The target is a PH domain-containing protein from Actinoplanes, possibly just one domain of it. The site combines strands and loops bearing aromatic and small nonpolar side chains with an arginine-rich helical face.

Target sequence: MSIDRTSPSTPRCGWAVYYADRRIVVTSWYVETRAGRYPIADLDGVLRHLDFRHQGRGPRWMEIRAVYRGVDVLLFGTRDKADFERVRRALIRAVEINSSPLP

Starting minibinder, 93 residues: MLVASAKKITKKQYDKLAKELKGFEVYEDADLGRIIFFWRKNGKLVLINLIKKGKTYEVFVNTIPEDPKVTEKDLKKELKKAEKLVKKILKIN

This is the structural model for those sequences.
């Protein structure tokens, strides 16, 4: 039985925290939200960034969605652009680490 | 995950926490004014979050059960231990 890459890896390239706040923690292994844990390896393909504004003004709402085991899921939503960009970059980094063979 | 309520602290307390927690692994984002010290132990991830927002400073703790055998009771105990560590460093808040 082969070693599953969704398991914690060695300290050199494996486990790290890329972002954390009250709503979401992004690690190299998983994303933990209030809704649950999403192993990065189980997220299919492309993270989708959605940006909603009312007529170009007013409150802004931004979401990051992914496909998790065939189902579209919301990973993160916020009105704060700085938080959104940090979470987005952390998720991209986590996906990239999980898409590469060991360095 | 379990998340403790954020507590307001002074700049002096914020600086003291950042200094005393230097032995742990750290995630830092200067633009967001966040420093997060974290460690993994007994199937749990523990995080102490220091937040600077303008002239206000806050701290809170969160814990994540990484091992499916970790109970909610175990996680709550770990959260309280981390809160006690913060209080110890600040010498009664």
């Amino acid at each position: 039985m082969s070693i599953d890459r969704t398991s914690p890896s060695t300290p050199r390239c494996g486990w790290a925290v890329y972002y954390a706040d009250r709503r979401i923690v992004v690690t190299s292994w998983y994303v933990e939200t209030r809704a649950g844990r999403y192993p990065i390896a189980d997220l299919d393909g492309v993270l989708r960034h959605l940006d909603f504004r009312h007529q170009g003004r007013g409150p802004r709402w931004m979401e990051i969605r992914a496909v998790y085991r065939g189902v579209d899921v919301l990973l993160f939503g916020t009105r704060d652009k700085a938080d959104f960009e940090r979470v987005r970059r952390a998720l991209i980094r986590a996906v990239e680490i999980n898409s590469s063979p060991l360095p | 995950m379990l998340v403790a309520s954020a507590k307001k602290i002074t700049k002096k307390q914020y600086d003291k926490l950042a200094k005393e927690l230097k032995g742990f692994e750290v995630y830092e984002d200067a633009d967001l004014g966040r420093i997060i010290f974290f460690w993994r132990k007994n199937g749990k991830l523990v995080l102490i979050n220091l937040i600077k927002k303008g002239k206000t400073y806050e701290v809170f703790v969160n814990t994540i059960p990484e091992d499916p055998k970790v109970t909610e009771k175990d996680l709550k105990k770990e959260l309280k231990k981390a809160e006690k560590l913060v209080k110890k460093i600040l010498k009664i808040n």

All structures and binding changes here are computed by a model, not measured. Each step makes one substitution in the binder, starting from the running best.

Step 1 is Leu32Trp, at a loop leucine lying against the target's Ala82 and Arg86. Predicted binding by the variant trails that of the running best, still the starting design. The model cannot place the variant reliably, but the indole may be too bulky beside this helix.

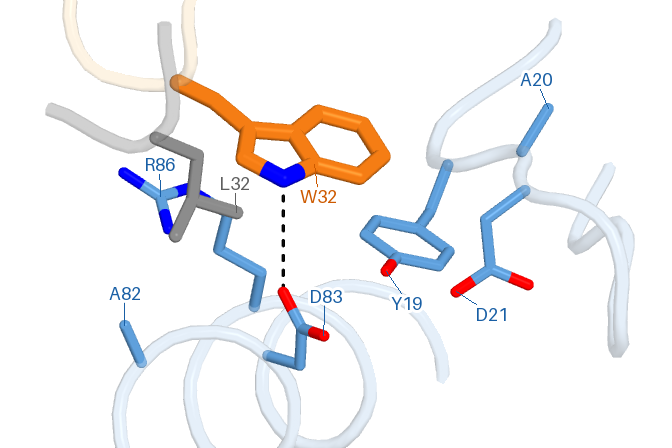
Leu32Trp near the target's Ala82 and Arg86, with the old side chain gray, the new one orange and target residues blue. The close-ups each come from a single predicted structure, whose polar contacts are dashed; the text follows the consensus of the predictions, so the two can differ.

Step 2, Asp29Tyr, replaces a strand aspartate that forms a salt bridge with the target's Arg86. With tyrosine in place, predicted binding falls sharply. No dependable complex emerges, though trading a charge partner for a large neutral ring is a plausible cause.

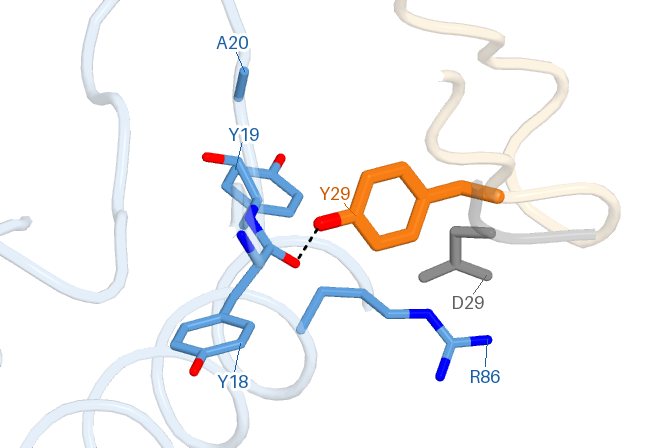
Asp29Tyr with the target's Tyr18, Tyr19 and Arg86.

Step 3 is Glu66Asp. This loop glutamate rests on the target's Trp29 and Tyr30, hydrogen bonding to Tyr30 and, through its backbone, to Arg37. The substitution greatly weakens predicted binding and leaves the docking uncertain. Aspartate keeps the charge but is one methylene shorter, so reach probably matters.

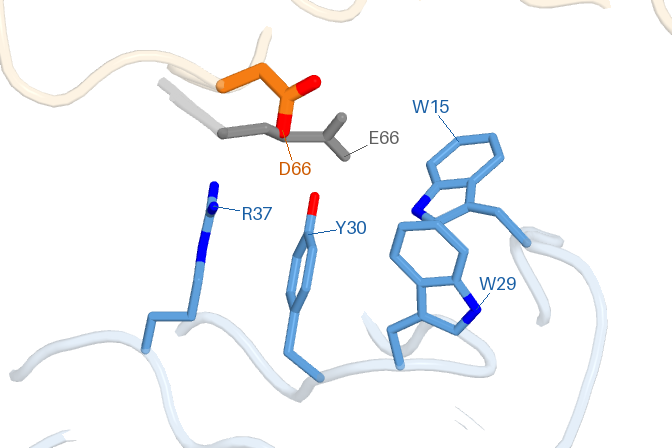
Glu66Asp with the target's Trp29, Tyr30 and Arg37.

Step 4, Asn62Ile, changes a strand asparagine that only grazes the target's Asp21 and Val25. The model suggests that it leaves affinity higher than before, and it is carried forward. Isoleucine packs against the target's Ala20 and Asp21. The binder also shifts, bringing its Leu2 onto the target's Ile24, Glu32 and Thr33 while its Met1 loses packing. A nonpolar side chain likely suits this patch better than an amide, though the shift may contribute.

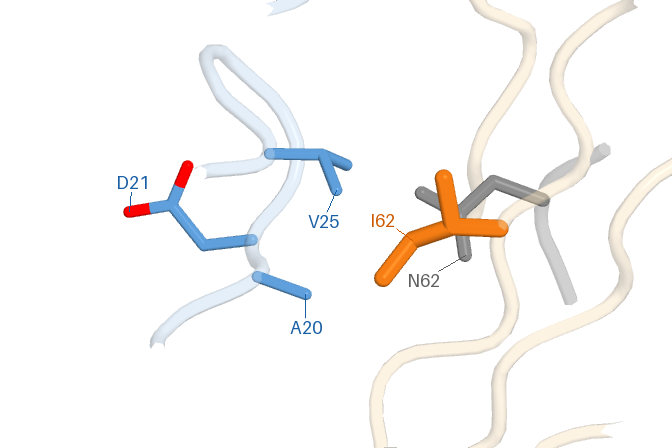
Asn62Ile with the target's Ala20, Asp21 and Val25.

Step 5 is Phe38Tyr, at a strand residue resting on the target's Trp15. Predicted binding by the variant resembles that of the running best, so phenylalanine stays. Tyrosine touches the target's Val17 as well as Trp15, but its hydroxyl finds no partner on the target.

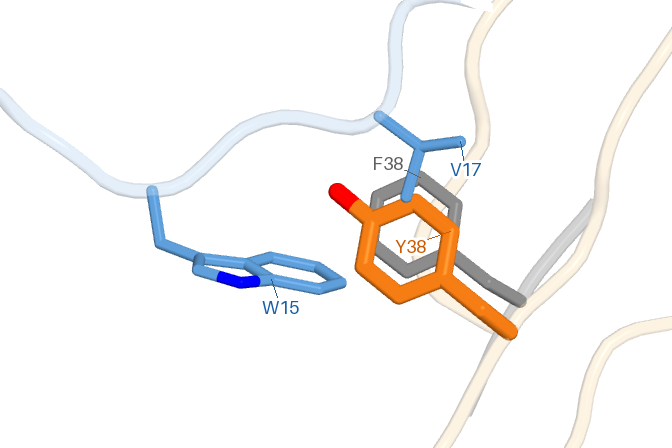
Phe38Tyr with the target's Trp15 and Val17.

Step 6, Glu66Met, returns to the glutamate, which still hydrogen bonds to the target's Tyr30. With methionine in place, predicted binding drops steeply, and the model settles on no trustworthy arrangement. Methionine has similar length but no carboxylate, suggesting that reach alone is insufficient.

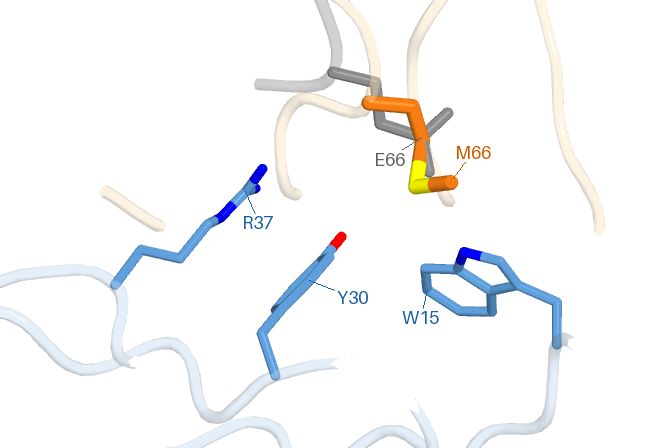
Glu66Met with the target's Trp15, Tyr30 and Arg37.

Step 7, Glu66Ala, trims the same partner of the target's Tyr30 to a methyl group. This severely weakens modelled binding, again without a reliable structure. Alanine is unlikely to clash, which points to the loss of something glutamate provides.

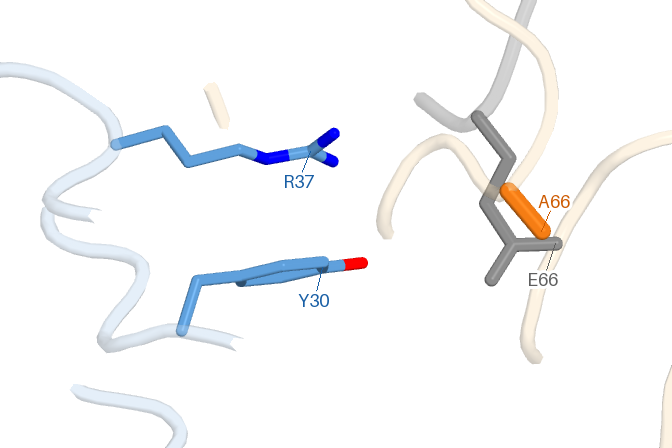
Glu66Ala with the target's Tyr30 and Arg37.

Step 8, Glu66Val, puts a branched side chain in place of that hydrogen-bonding glutamate. The model suggests that it leaves affinity far lower than before, and the binder's placement is unresolved. All the replacements fit the inference that this position needs both a carboxylate and the length to deliver it.

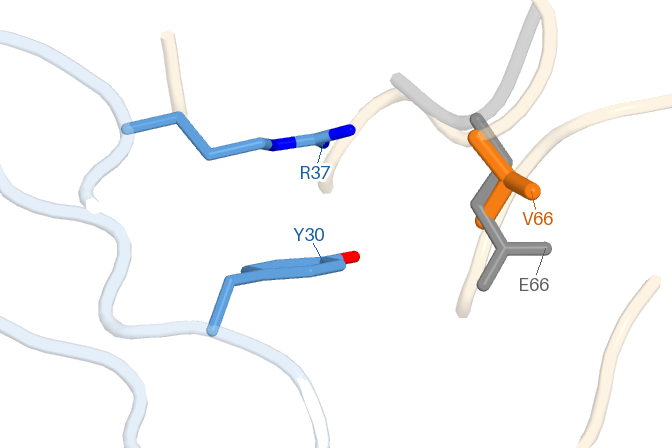
Glu66Val with the target's Tyr30 and Arg37.

Step 9 is Leu2Trp, where the loop leucine nestles against the target's Ile24, Glu32 and Thr33. Predicted binding by the variant lags far behind that of the running best. There is no credible complex to inspect, but the rigid indole may not fit where leucine does.

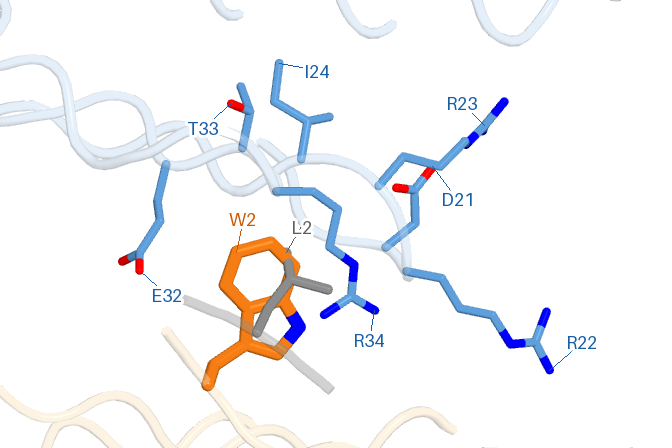
Leu2Trp with the target's Ile24, Glu32, Thr33 and neighboring residues.

Step 10, Asn49Ala, removes a strand asparagine that hydrogen bonds to the backbone of the target's Ala20. With alanine in place, predicted binding rises, and this becomes the running best. Ala49 packs on that same target alanine, as the binder's Ile36 now does. The binder's Leu47 moves from the target's Val17 to Val25, and some packing on the target's Arg22 is lost. Close nonpolar contact seems worth more here than the hydrogen bond, perhaps because an amide is costly to strip of water.

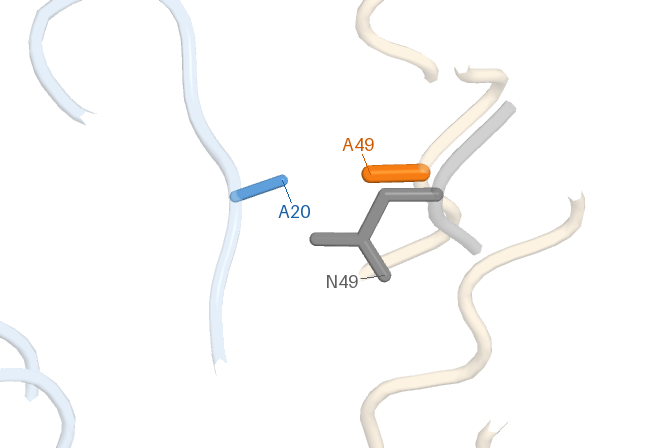
Asn49Ala with the target's Ala20.

Step 11, Ile62Val, shortens the isoleucine now touching the target's Ala20, Asp21 and Val25. It has essentially no effect on predicted binding, and isoleucine is retained. Valine keeps only the Asp21 contact, while the backbone of the binder's Lys52 gains a hydrogen bond to the target's Arg86. Branched nonpolar character may matter more than exact size.

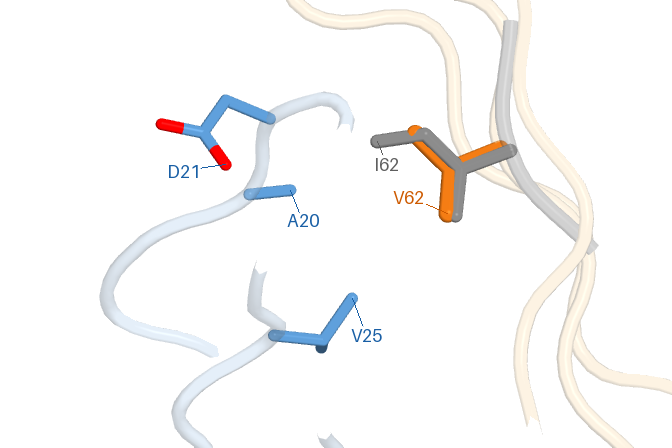
Ile62Val with the target's Ala20, Asp21 and Val25.

Step 12 is Met1Tyr, at the terminal residue whose backbone hydrogen bonds to the target's Glu32 and Thr33. The model suggests that it leaves affinity lower than before. Tyrosine keeps the Glu32 bond and leans on the target's Arg34, while the Thr33 bond passes to the binder's Leu2. Farther away, the binder's Ile64 loses the target's Tyr30, and its Leu47 slips from the target's Val25 to Val17. The ring may gain its contact at the expense of packing elsewhere.

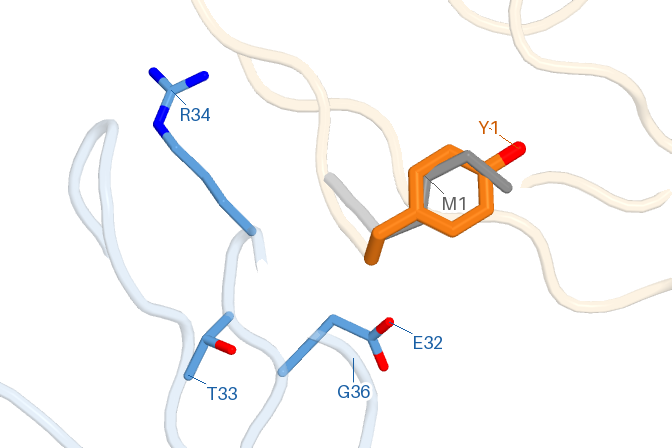
Met1Tyr with the target's Glu32, Thr33 and Arg34, the old binder laid onto the new pose.

Step 13, Pro65Val, replaces a proline at a strand's end whose backbone hydrogen bonds to the target's Arg37. Predicted binding by the variant falls well short of the running best. The bond survives, but the binder's Leu2, Leu47 and Ile64 lose the target's Ile24, Val25 and Tyr30, respectively. Proline's rigidity may help hold the binder in register.

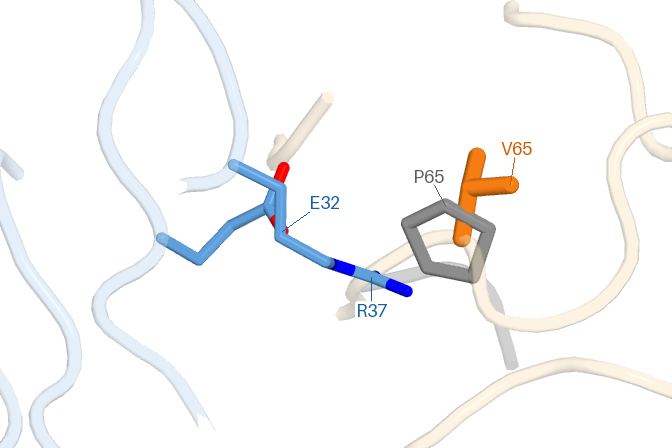
Pro65Val with the target's Glu32 and Arg37.

Step 14 is Ala6Glu, at a strand alanine in marginal contact with the target's Arg22. With glutamate in place, predicted binding stays level, so alanine remains. Glutamate packs on that arginine and forms a salt bridge with it, but the pairing may barely repay the water each charge gives up.

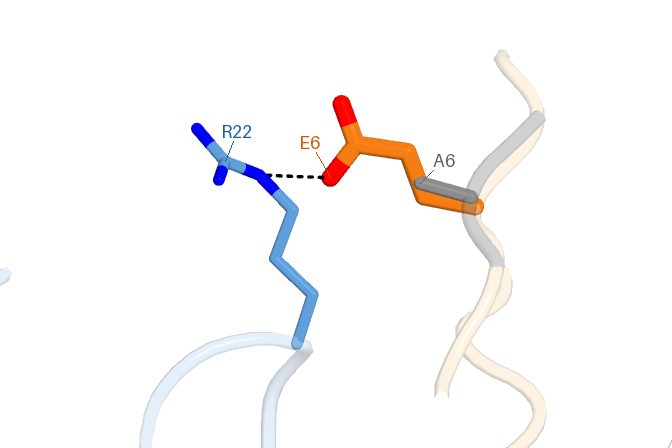
Ala6Glu with the target's Arg22.

Step 15 tries Phe38Tyr on the current running best, where phenylalanine contacts both Trp15 and Val17 of the target. The substitution makes no appreciable difference to modelled binding and is not kept. Tyrosine makes the same contacts, so the shared ring is presumably what counts.

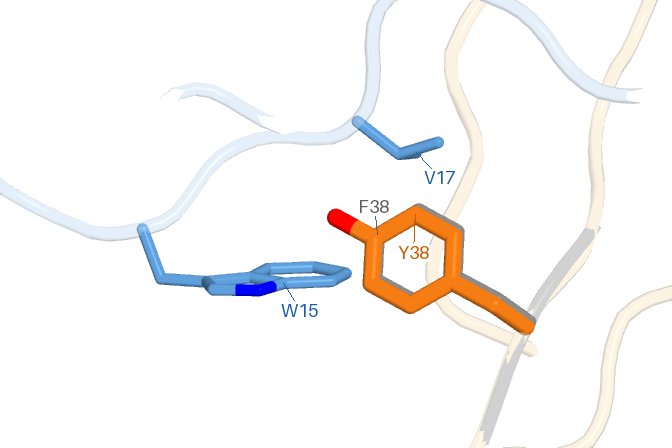
Phe38Tyr with the target's Trp15 and Val17.

Step 16 is Arg34Leu. The binder's strand arginine packs on and hydrogen bonds to the target's Tyr19, bonds to the backbone of its Ala20 and pairs with its Asp83, while lying near its positively charged Arg86. The model suggests that the substitution leaves affinity higher than before, and it is kept. Leucine simply packs on Tyr19, joined by the binder's Ile51, and the binder's Phe60 regains the target's Arg22. Relief of charge repulsion and added nonpolar packing probably outweigh the lost polar bonds.

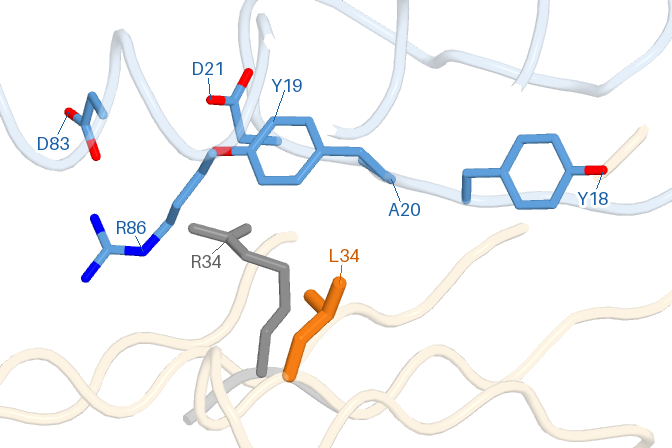
Arg34Leu with the target's Tyr19, Ala20, Asp83 and Arg86.

The best design overall combines Asn62Ile, Asn49Ala and Arg34Leu. It is predicted to bind far better than the starting design, with a confidently modelled interface.

Final sequence: MLVASAKKITKKQYDKLAKELKGFEVYEDADLGLIIFFWRKNGKLVLIALIKKGKTYEVFVITIPEDPKVTEKDLKKELKKAEKLVKKILKIN

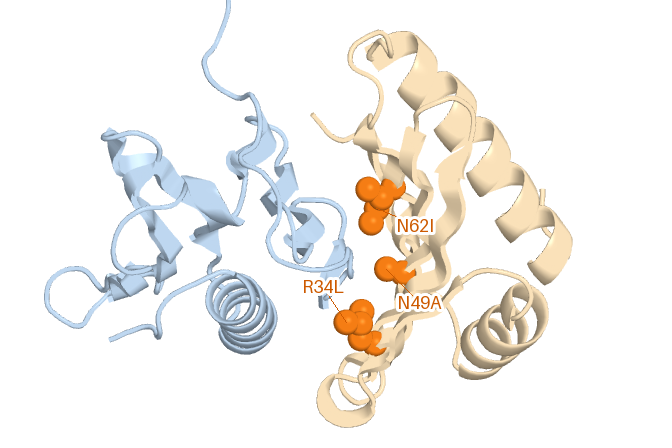
The whole final complex, with the target pale blue, the binder pale orange and side chains that differ from the start as orange spheres.

For this target, the predictions favor a nonpolar binder surface over its Tyr19, Ala20 and Val25: leucine at binder position 34, alanine at 49 and isoleucine or valine at 62. Either phenylalanine or tyrosine at 38 serves against the target's Trp15 and Val17.

Around that core, they favor keeping the binder's Leu2, Leu32, Pro65, Asp29 and Glu66. Asp29 ends up paired with the target's Arg89 rather than Arg86. Glu66 tolerates none of the replacements tried, although it shows no clear target contact in the final model, so its role may go beyond the Tyr30 bond.

The predictions argue against large aromatics at binder positions 1, 2, 29 and 32, asparagine facing the target's Ala20, and arginine at 34 beside the target's Arg86. An extra salt bridge to the target's Arg22 brings no expected gain, so close nonpolar fit looks more useful here than additional polar bonds.